# A nanobody against a YjbQ family protein: review of the interface

## The starting design

The target was a YjbQ family protein, or possibly one domain of it, and the binder was a nanobody.

Target sequence: MKVFTRELRFSTEGEIDLVDITHEVERIVEESGVQNGQVLVFVPGATGAIITIEHESGLLEDFKRALKELIPKGAGYLHDRIDDNAHSHLRASLLGASECFPVVDGRLVRGTWQQIFFVELDVRPRHRRVVVQVIGE

Starting nanobody: QVQLVESGGGLVQAGGSLRLSCAASGSIFSISGMGWYRQAPGKQRELVATIYDYLSPRYADSVKGRFTISRDNAKNTVYLQMNSLKPEDTAVYYCRHVNFGDDGDYEYWGQGTQVTVSS

Predicted structure:
């Protein structure tokens, strides 16, 4: 049983910045030497999320629009008595902080149109870390 | 400390080209996270392009296909090739670098170089 861990580090441009990390996760799986197991992609932060979505500009804009409609900024949230980003936290919680993918025969398993994205949900630009951990044989 | 030295700005006619350079010196681990931002008068500073070790370069939508960021690791230098320039590209261009550290991320900025695109 191997455990292989790397971090991706990058800057984001604020709310809602979508960063395609698919290729980098695939590279880390390859570097790990794990043939059969799984890969965890995790953001250690309350206002970031990991999703899969097709990397197509129209769909990415549709995603942002849908998220804003579902959880609007400033909808009377009680957390906004403390900070200005309750919607950022709620959106992150709904989307989720991680994704997990099978590793089979040394490859990350995903659909052709399932790109792996980090989602910046905070109201301001941030410097982010995404943990990529591969476990297996 | 990291110091950033920019060069290559100037006046150019619409449709022309310029190449910006930014050389980094001092306590730098890699040039991952180095790139360019710009600020036009009365506007907020915006991303133009950033290069990373393990992430594809990021570009603003307004410059995709016209601008290309590249690197020379031996010189700790990034370049911005700007083609098909438009009057809208007129701005002060700032080099920015982020040292991603275990005890914090440190952001460094150059003094800026003026790019003016005349119609």
């Amino acid at each position: 049983m191997k455990v292989f861990t790397r971090e991706l580090r990058f800057s984001t441009e604020g709310e809602i910045d979508l960063v395609d990390i698919t290729h980098e996760v695939e590279r880390i799986v390859e570097e790990s030497g794990v043939q059969n197991g799984q890969v965890l992609v995790f953001v250690p932060g309350a206002t970031g999320a990991i999703i899969t979505i097709e990397h197509e500009s129209g769909l990415l804009e549709d995603f942002k629009r849908a998220l804003k409609e579902l959880i609007p900024k400033g909808a009377g949230y009680l957390h906004d008595r403390i900070d200005d980003n309750a919607h950022s936290h709620l959106r992150a919680s709904l989307l989720g902080a991680s994704e997990c993918f099978p590793v089979v025969d040394g490859r990350l398993v995903r659909g052709t149109w399932q790109q792996i994205f980090f989602v910046e949900l905070d109201v301001r630009p941030r410097h982010r870390r995404v943990v990529v951990q591969v476990i297996g044989e | 400390q990291v110091q950033l030295v920019e060069s290559g700005g100037g006046l150019v006619q619409a449709g022309g080209s310029l190449r910006l350079s930014c050389a980094a010196s001092g306590s730098i681990f890699s040039i991952s996270g180095m790139g360019w931002y710009r600020q036009a008068p009365g506007k907020q500073r915006e991303l133009v392009a950033t290069i990373y070790d393990y992430l594809s370069p990021r570009y603003a939508d307004s410059v995709k296909g016209r601008f290309t960021i590249s690197r020379d690791n031996a010189k700790n230098t990034v370049y911005l090739q700007m083609n098909s320039l438009k009057p809208e590209d007129t701005a002060v261009y700032y080099c920015r670098h982020v040292n991603f550290g275990d005890d914090g991320d440190y952001e460094y900025w150059g003094q800026g170089t003026q790019v003016t695109v005349s119609s």

Residues are numbered sequentially along each chain, not by an antibody numbering scheme. The structures, and every verdict on whether a mutation strengthened, weakened or preserved binding, were computed rather than measured.

The nanobody sat against a group of target strands and the neighbouring helix. In CDR2, Tyr52 lay on target Phe10 and hydrogen-bonded to the backbone of Ser11. Binder Leu55 nestled against target Phe10, Ile21 and Glu24, and the backbone of binder Ser56 bonded to that same glutamate. Binder Arg58 formed a salt bridge with target Asp17, rested on Val19 and also bonded to the Ser11 backbone.

In CDR3, Phe100 covered target Arg9 and Phe10, while Asp102 and the backbone of Gly101 engaged Arg9. Binder Arg96 hydrogen-bonded to target Ser11, and binder Val98 and Asp105 leaned on target His127. From the framework, Tyr37 and Leu47 met the target's loop residue Glu13.

Each mutant was made from, and compared with, the best design up to that point, here called the reference.

## CDR3 beside target His127

Tyrosine in place of the binder's Glu107 ranked far worse than the starting design. The glutamate had only grazed target His127, and the mutant could not be placed on the target with confidence. So light a contact does not account for so large a drop, although a bulky neutral ring may be a poor substitute for a flexible acid here.

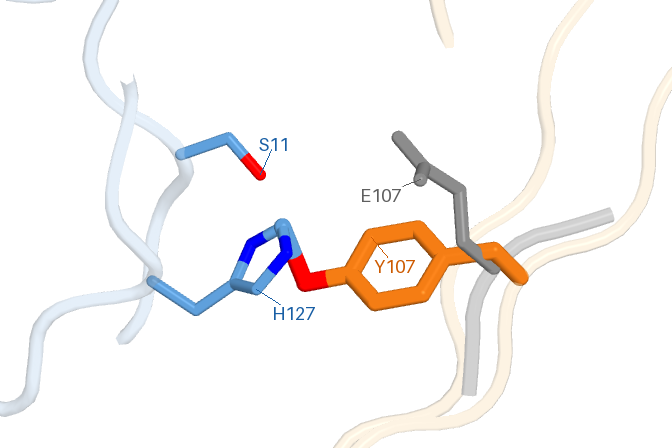
Tyrosine in place of binder Glu107 near target Ser11 and His127, with the old side chain gray, the new one orange and target residues blue, as in all the close-ups. These views use one predicted model apiece and draw its polar contacts as dashes; only those that persist from model to model count as bonds in the text.

With glycine in place of Glu107, the ranking was again far worse. Nothing remained to reach toward target His127, and no reliable pose emerged. Since removing the side chain fared as badly as enlarging it, the likelier explanation was the loss of the glutamate itself.

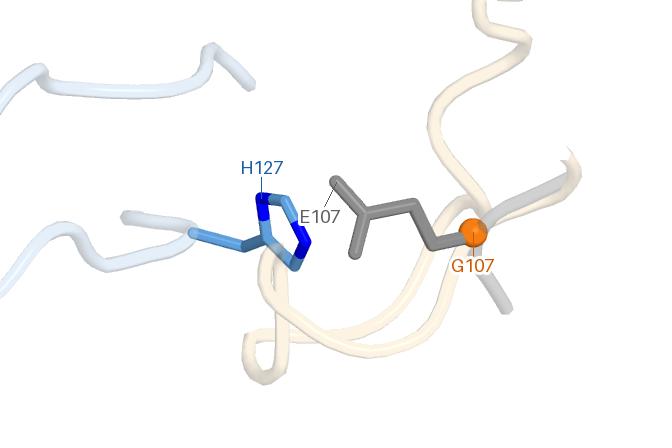
Glycine in place of binder Glu107, with the mutant laid onto the earlier design's pose beside target His127.

## CDR1 and the CDR2 loop

Serine in place of the binder's Met34, in CDR1, ranked better and became the reference. Neither side chain made lasting contact with the target, but the interface shifted elsewhere. Binder Tyr52 gained packing and a hydrogen bond with target Ser11, and binder Leu55 reached target Leu8. Meanwhile the binder gave up the bond from Arg58 to the Ser11 backbone, the contact of Val98 with His127 and the bond from the Gly101 backbone to Arg9. This position usually points into a nanobody's core, so a smaller residue may have let the loops settle differently.

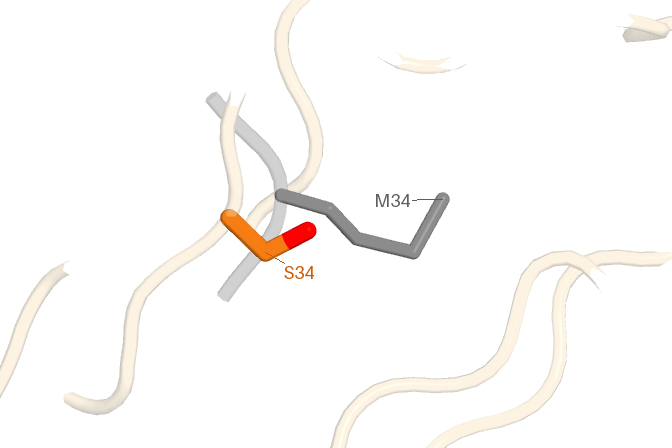
Serine in place of binder Met34, with no target residue close enough to be drawn.

Asparagine in place of Tyr54, in CDR2, also ranked better, and the new reference carried it alongside Ser34. In the previous reference, the tyrosine had bonded to target Arg27 through its backbone. The asparagine instead hydrogen-bonded to the backbone of target Glu7 and lay against Leu8. A short amide can pair with exposed backbone groups, which plausibly suited the edge of this strand.

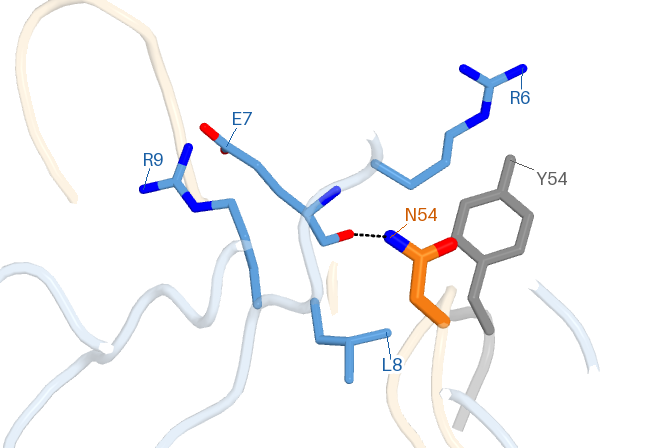
Asparagine in place of binder Tyr54, beside target Arg6, Glu7, Leu8 and Arg9.

## Around target Ser11, Phe10 and His127

The mutant with phenylalanine in place of Arg96, in CDR3, ranked far worse. In the reference, the arginine only brushed target Ser11 and Glu13, yet without it the prediction settled on no trustworthy pose. A ring unable to form ordinary hydrogen bonds may have been ill suited to these polar neighbours.

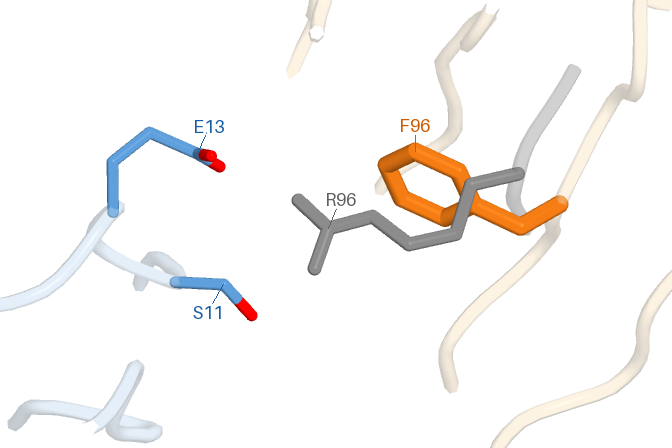
Phenylalanine in place of binder Arg96, near target Ser11 and Glu13.

Valine in place of the binder's Leu55 ranked worse. Leucine had sat firmly against target Phe10 and the helix residue Glu24, whereas valine made only glancing contact with those residues and Arg9. Valine is just as apolar but is shorter and branches near the backbone, so it probably lacked the reach to fill the space between strand and helix.

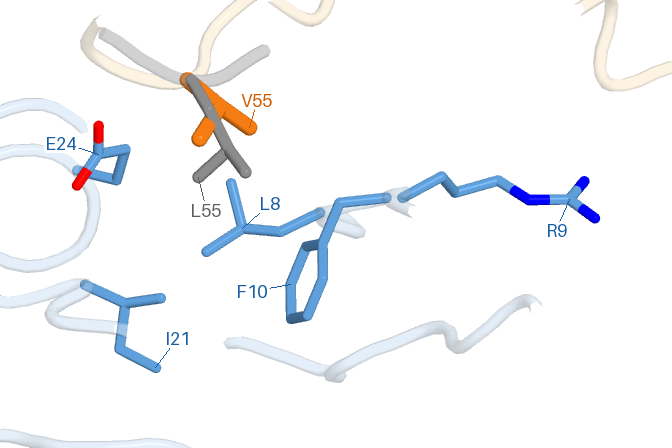
Valine in place of binder Leu55, among target Leu8, Arg9, Phe10, Ile21 and Glu24.

Leucine in place of the binder's Glu107 gave a far worse ranking. In this reference the glutamate both rested against target His127 and hydrogen-bonded to it, while the mutant had no dependable docking position. Leucine offers similar bulk with no hydrogen-bond acceptor. Together with the tyrosine and glycine mutants, this suggested that the carboxylate was what mattered.

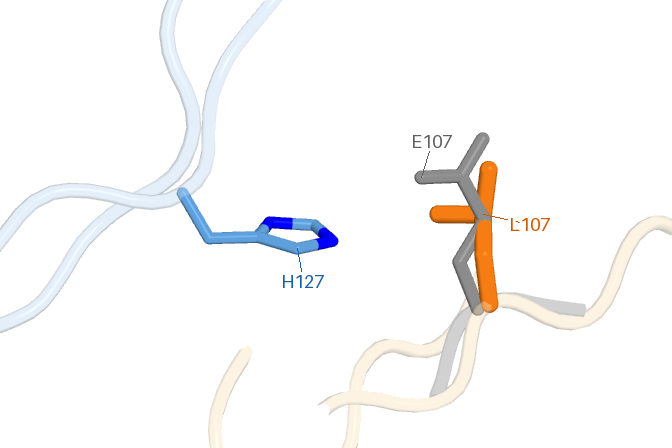
Leucine in place of binder Glu107, beside target His127.

Methionine in place of Leu55 ranked better, joining Ser34 and Asn54 in the reference. It kept the leucine's contacts with target Phe10 and Glu24 and extended to Leu8, which the leucine had not held steadily in the preceding reference. Read beside the valine mutant, this suggested that the site rewarded length, with a flexible, unbranched side chain able to spread across the apolar surface.

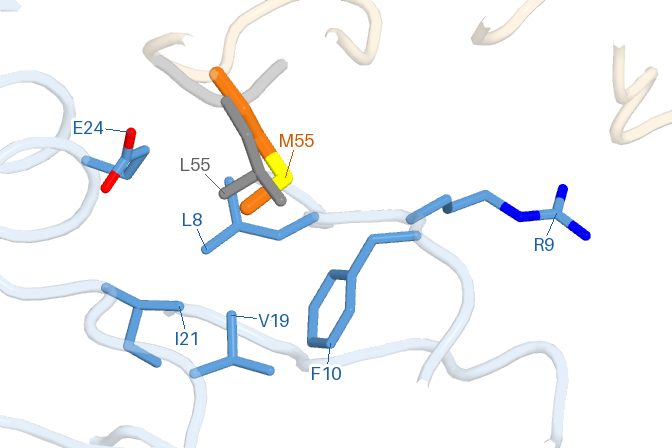
Methionine in place of binder Leu55, among target Leu8, Arg9, Phe10, Val19, Ile21 and Glu24.

## CDR2 along the target's strands

With histidine in place of the binder's Tyr52, the design ranked worse. Both rings lay against target Phe10 and Ser11, and both hydrogen-bonded to the Ser11 backbone, so the pattern of contacts did not explain the difference. The smaller, more polar imidazole may simply have covered Phe10 less well.

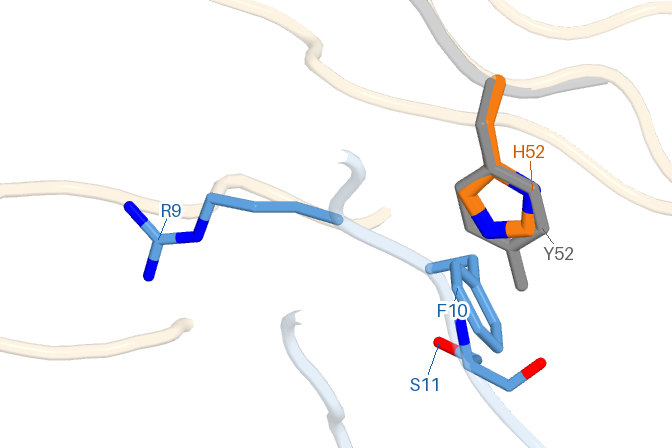
Histidine in place of binder Tyr52, beside target Arg9, Phe10 and Ser11.

Asparagine in place of Tyr52 ranked far worse. It still touched target Phe10 but lost the tyrosine's packing and backbone hydrogen bond at Ser11. Binder Arg58 also lost the bond it made in the reference to the backbone of target Leu18. The ring therefore seemed both to span this strand and to help hold the rest of CDR2 in position.

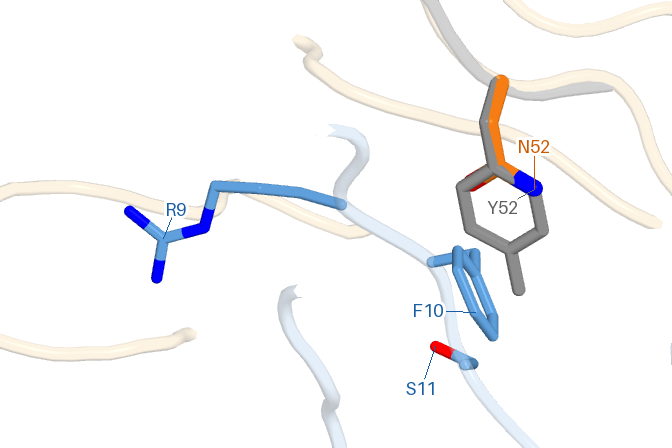
Asparagine in place of binder Tyr52, beside target Arg9, Phe10 and Ser11.

Leucine in place of the binder's Arg58 ranked far worse too. The arginine had paired its charge with target Asp17 while bonding to the Leu18 backbone. A leucine side chain can do neither, and the mutant's position on the target was left uncertain.

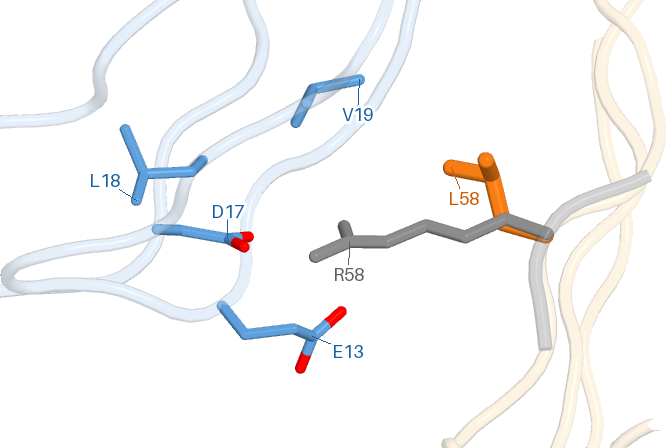
Leucine in place of binder Arg58, near target Glu13, Asp17, Leu18 and Val19.

A far worse ranking also followed from methionine in place of Arg58. Methionine settled against target Val19, but the salt bridge to Asp17 and the bond to Leu18 were gone. It resembles arginine's long stem without the charged tip, so apolar contact apparently could not make up for those polar links.

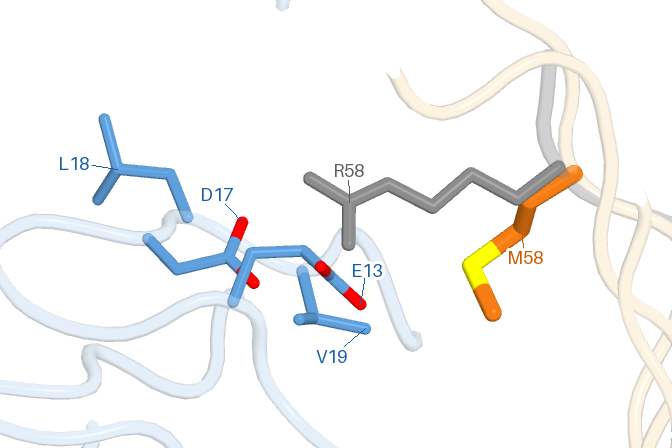
Methionine in place of binder Arg58, near target Glu13, Asp17, Leu18 and Val19.

## The Ser11 and Asp17 patches

Tyrosine in place of the binder's Arg96 ranked about level with the reference and was not carried forward. Where arginine had skimmed target Ser11 and Glu13, tyrosine hydrogen-bonded to Ser11, and binder Asp105 gained a bond to target His127. A positive charge thus appeared dispensable here. The contrast with phenylalanine pointed to the value of a polar tip, although those two mutants were made from different references.

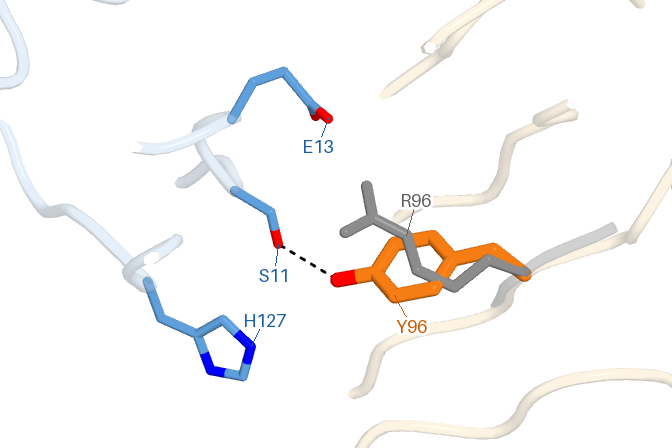
Tyrosine in place of binder Arg96, near target Ser11, Glu13 and His127.

Asparagine in place of the binder's Arg58 ranked far worse. The links to target Asp17 and Leu18 disappeared, and no stable contact replaced them. Polarity alone seemed insufficient, presumably because the amide is both short and uncharged.

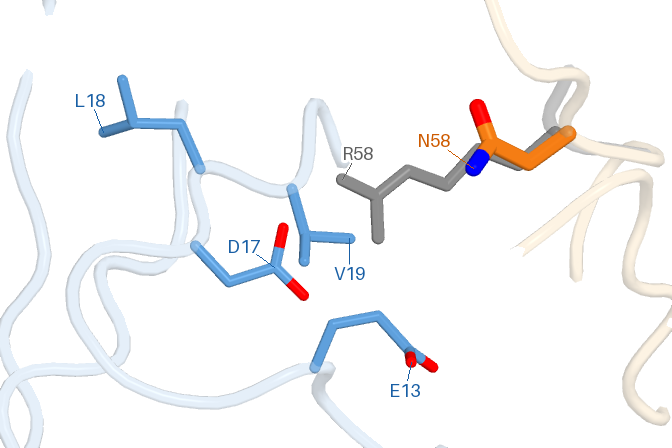
Asparagine in place of binder Arg58, near target Glu13, Asp17, Leu18 and Val19.

The mutant carrying threonine in place of the binder's Tyr52 ranked far worse. The tyrosine's hold on target Phe10 and Ser11 gave way to a complex that could not be modelled with confidence. Threonine retains a hydroxyl, but probably too close to the backbone, and it has no ring to lay over the strand.

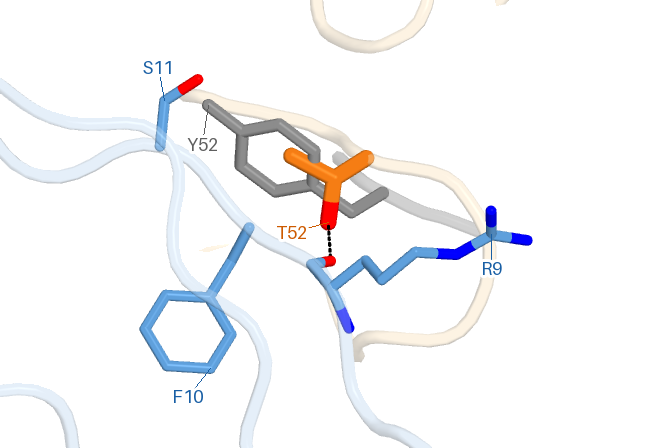
Threonine in place of binder Tyr52, beside target Arg9, Phe10 and Ser11.

Glutamate in place of the binder's Arg58 ranked far worse. It lost the salt bridge to target Asp17 and the bond to Leu18, leaving only a faint contact with Asp20. Repulsion from these acidic residues was plausible, but neutral replacements had also ranked far worse, so losing arginine's interactions may have been enough.

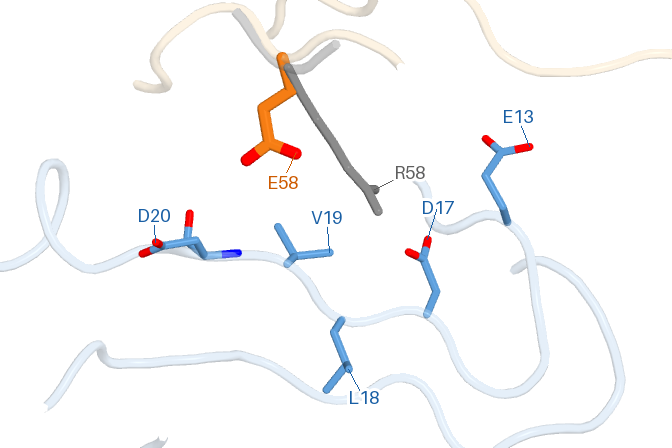
Glutamate in place of binder Arg58, near target Glu13, Asp17, Leu18, Val19 and Asp20.

With serine in place of the binder's Tyr52, the design ranked far worse. Serine scarcely reached target Arg9 and Phe10 and had no hold on Ser11. The backbone of binder Phe100 gained a bond to target Arg9, but binder Asp105 lost its salt bridge to that residue, and binder Arg58 lost its bond to Leu18. As with asparagine, removing the ring appeared to unsettle contacts well beyond its own.

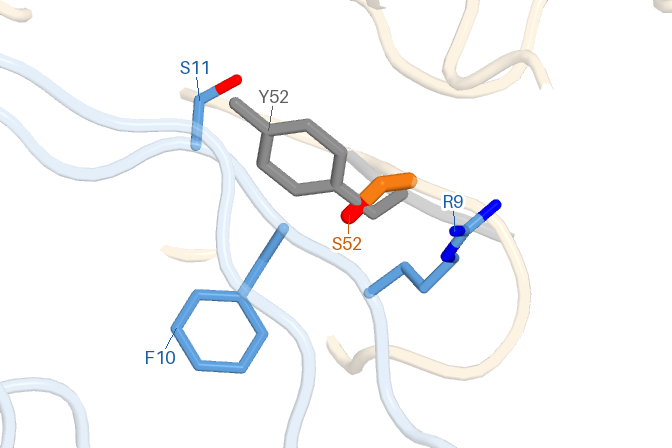
Serine in place of binder Tyr52, beside target Arg9, Phe10 and Ser11.

Threonine in place of the binder's Arg96 ranked worse. Arginine's light touch on target Ser11 and Glu13 was replaced by no consistent contact. Binder Tyr52 gained a hydrogen bond to Ser11, while binder Arg58 lost its bond to the target's Leu18 backbone. Threonine is polar but probably too short, which fitted the idea that this position needed both reach and a polar end.

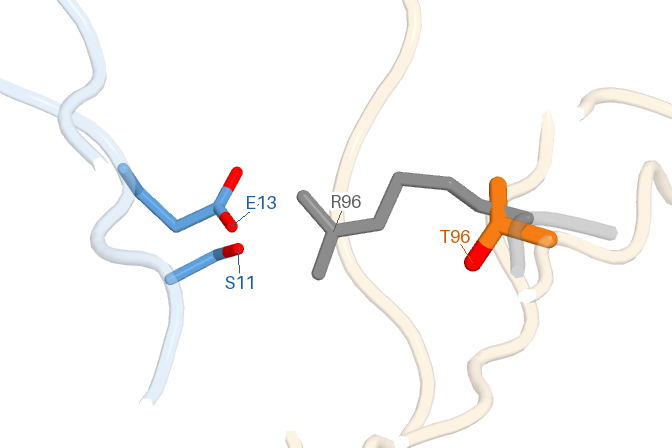
Threonine in place of binder Arg96, near target Ser11 and Glu13.

## The final design

The best design overall carried serine in place of Met34, asparagine in place of Tyr54 and methionine in place of Leu55. It ranked far better than the start, and its interface was predicted with confidence.

Final nanobody: QVQLVESGGGLVQAGGSLRLSCAASGSIFSISGSGWYRQAPGKQRELVATIYDNMSPRYADSVKGRFTISRDNAKNTVYLQMNSLKPEDTAVYYCRHVNFGDDGDYEYWGQGTQVTVSS

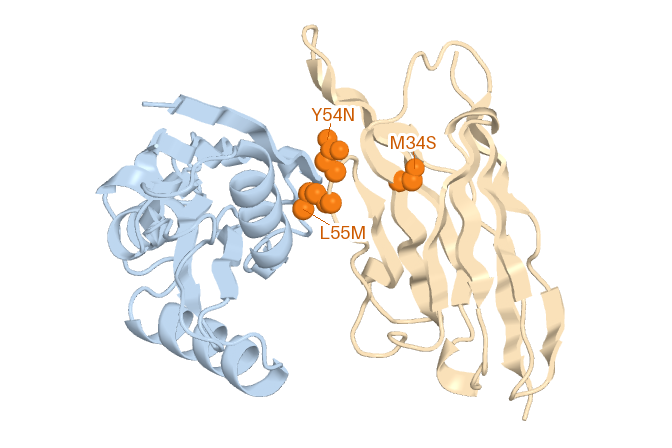
The whole final complex, with the target pale blue, the binder pale orange and the side chains that differ from the start shown as orange spheres.

## What this target wants from a binder

The predictions favored a CDR2 that covered the apolar patch around target Phe10 and secured it with polar links. Binder position 52 needed a large aromatic residue spanning target Phe10 and Ser11, with tyrosine ahead of histidine and small polar residues far behind. Position 55 did best with a long, flexible apolar side chain reaching target Leu8, Phe10 and Glu24. Position 58 called for arginine against target Asp17 and the Leu18 backbone, and none of the apolar, amide or acidic replacements came close.

In CDR3, the predictions favored glutamate at position 107, facing target His127, and a long side chain with a polar tip, arginine or tyrosine, at position 96. Small polar residues were preferred at binder positions 34 and 54, although neither was among the steady contacts of the final model.

The rest of the modelled interface was never mutated, so its preferences remained untested. Binder Phe100 lay across target Arg9, Phe10 and His127, and binder Asp105 formed a salt bridge with Arg9. Binder Ser56 bonded to target Glu24, and framework Tyr37 and Leu47 held target Glu13.

The changes that predicted binding argued against were shrinking residue 52 or 55, giving up the charged side chains at 58 and 107, and putting a short or wholly apolar residue at 96.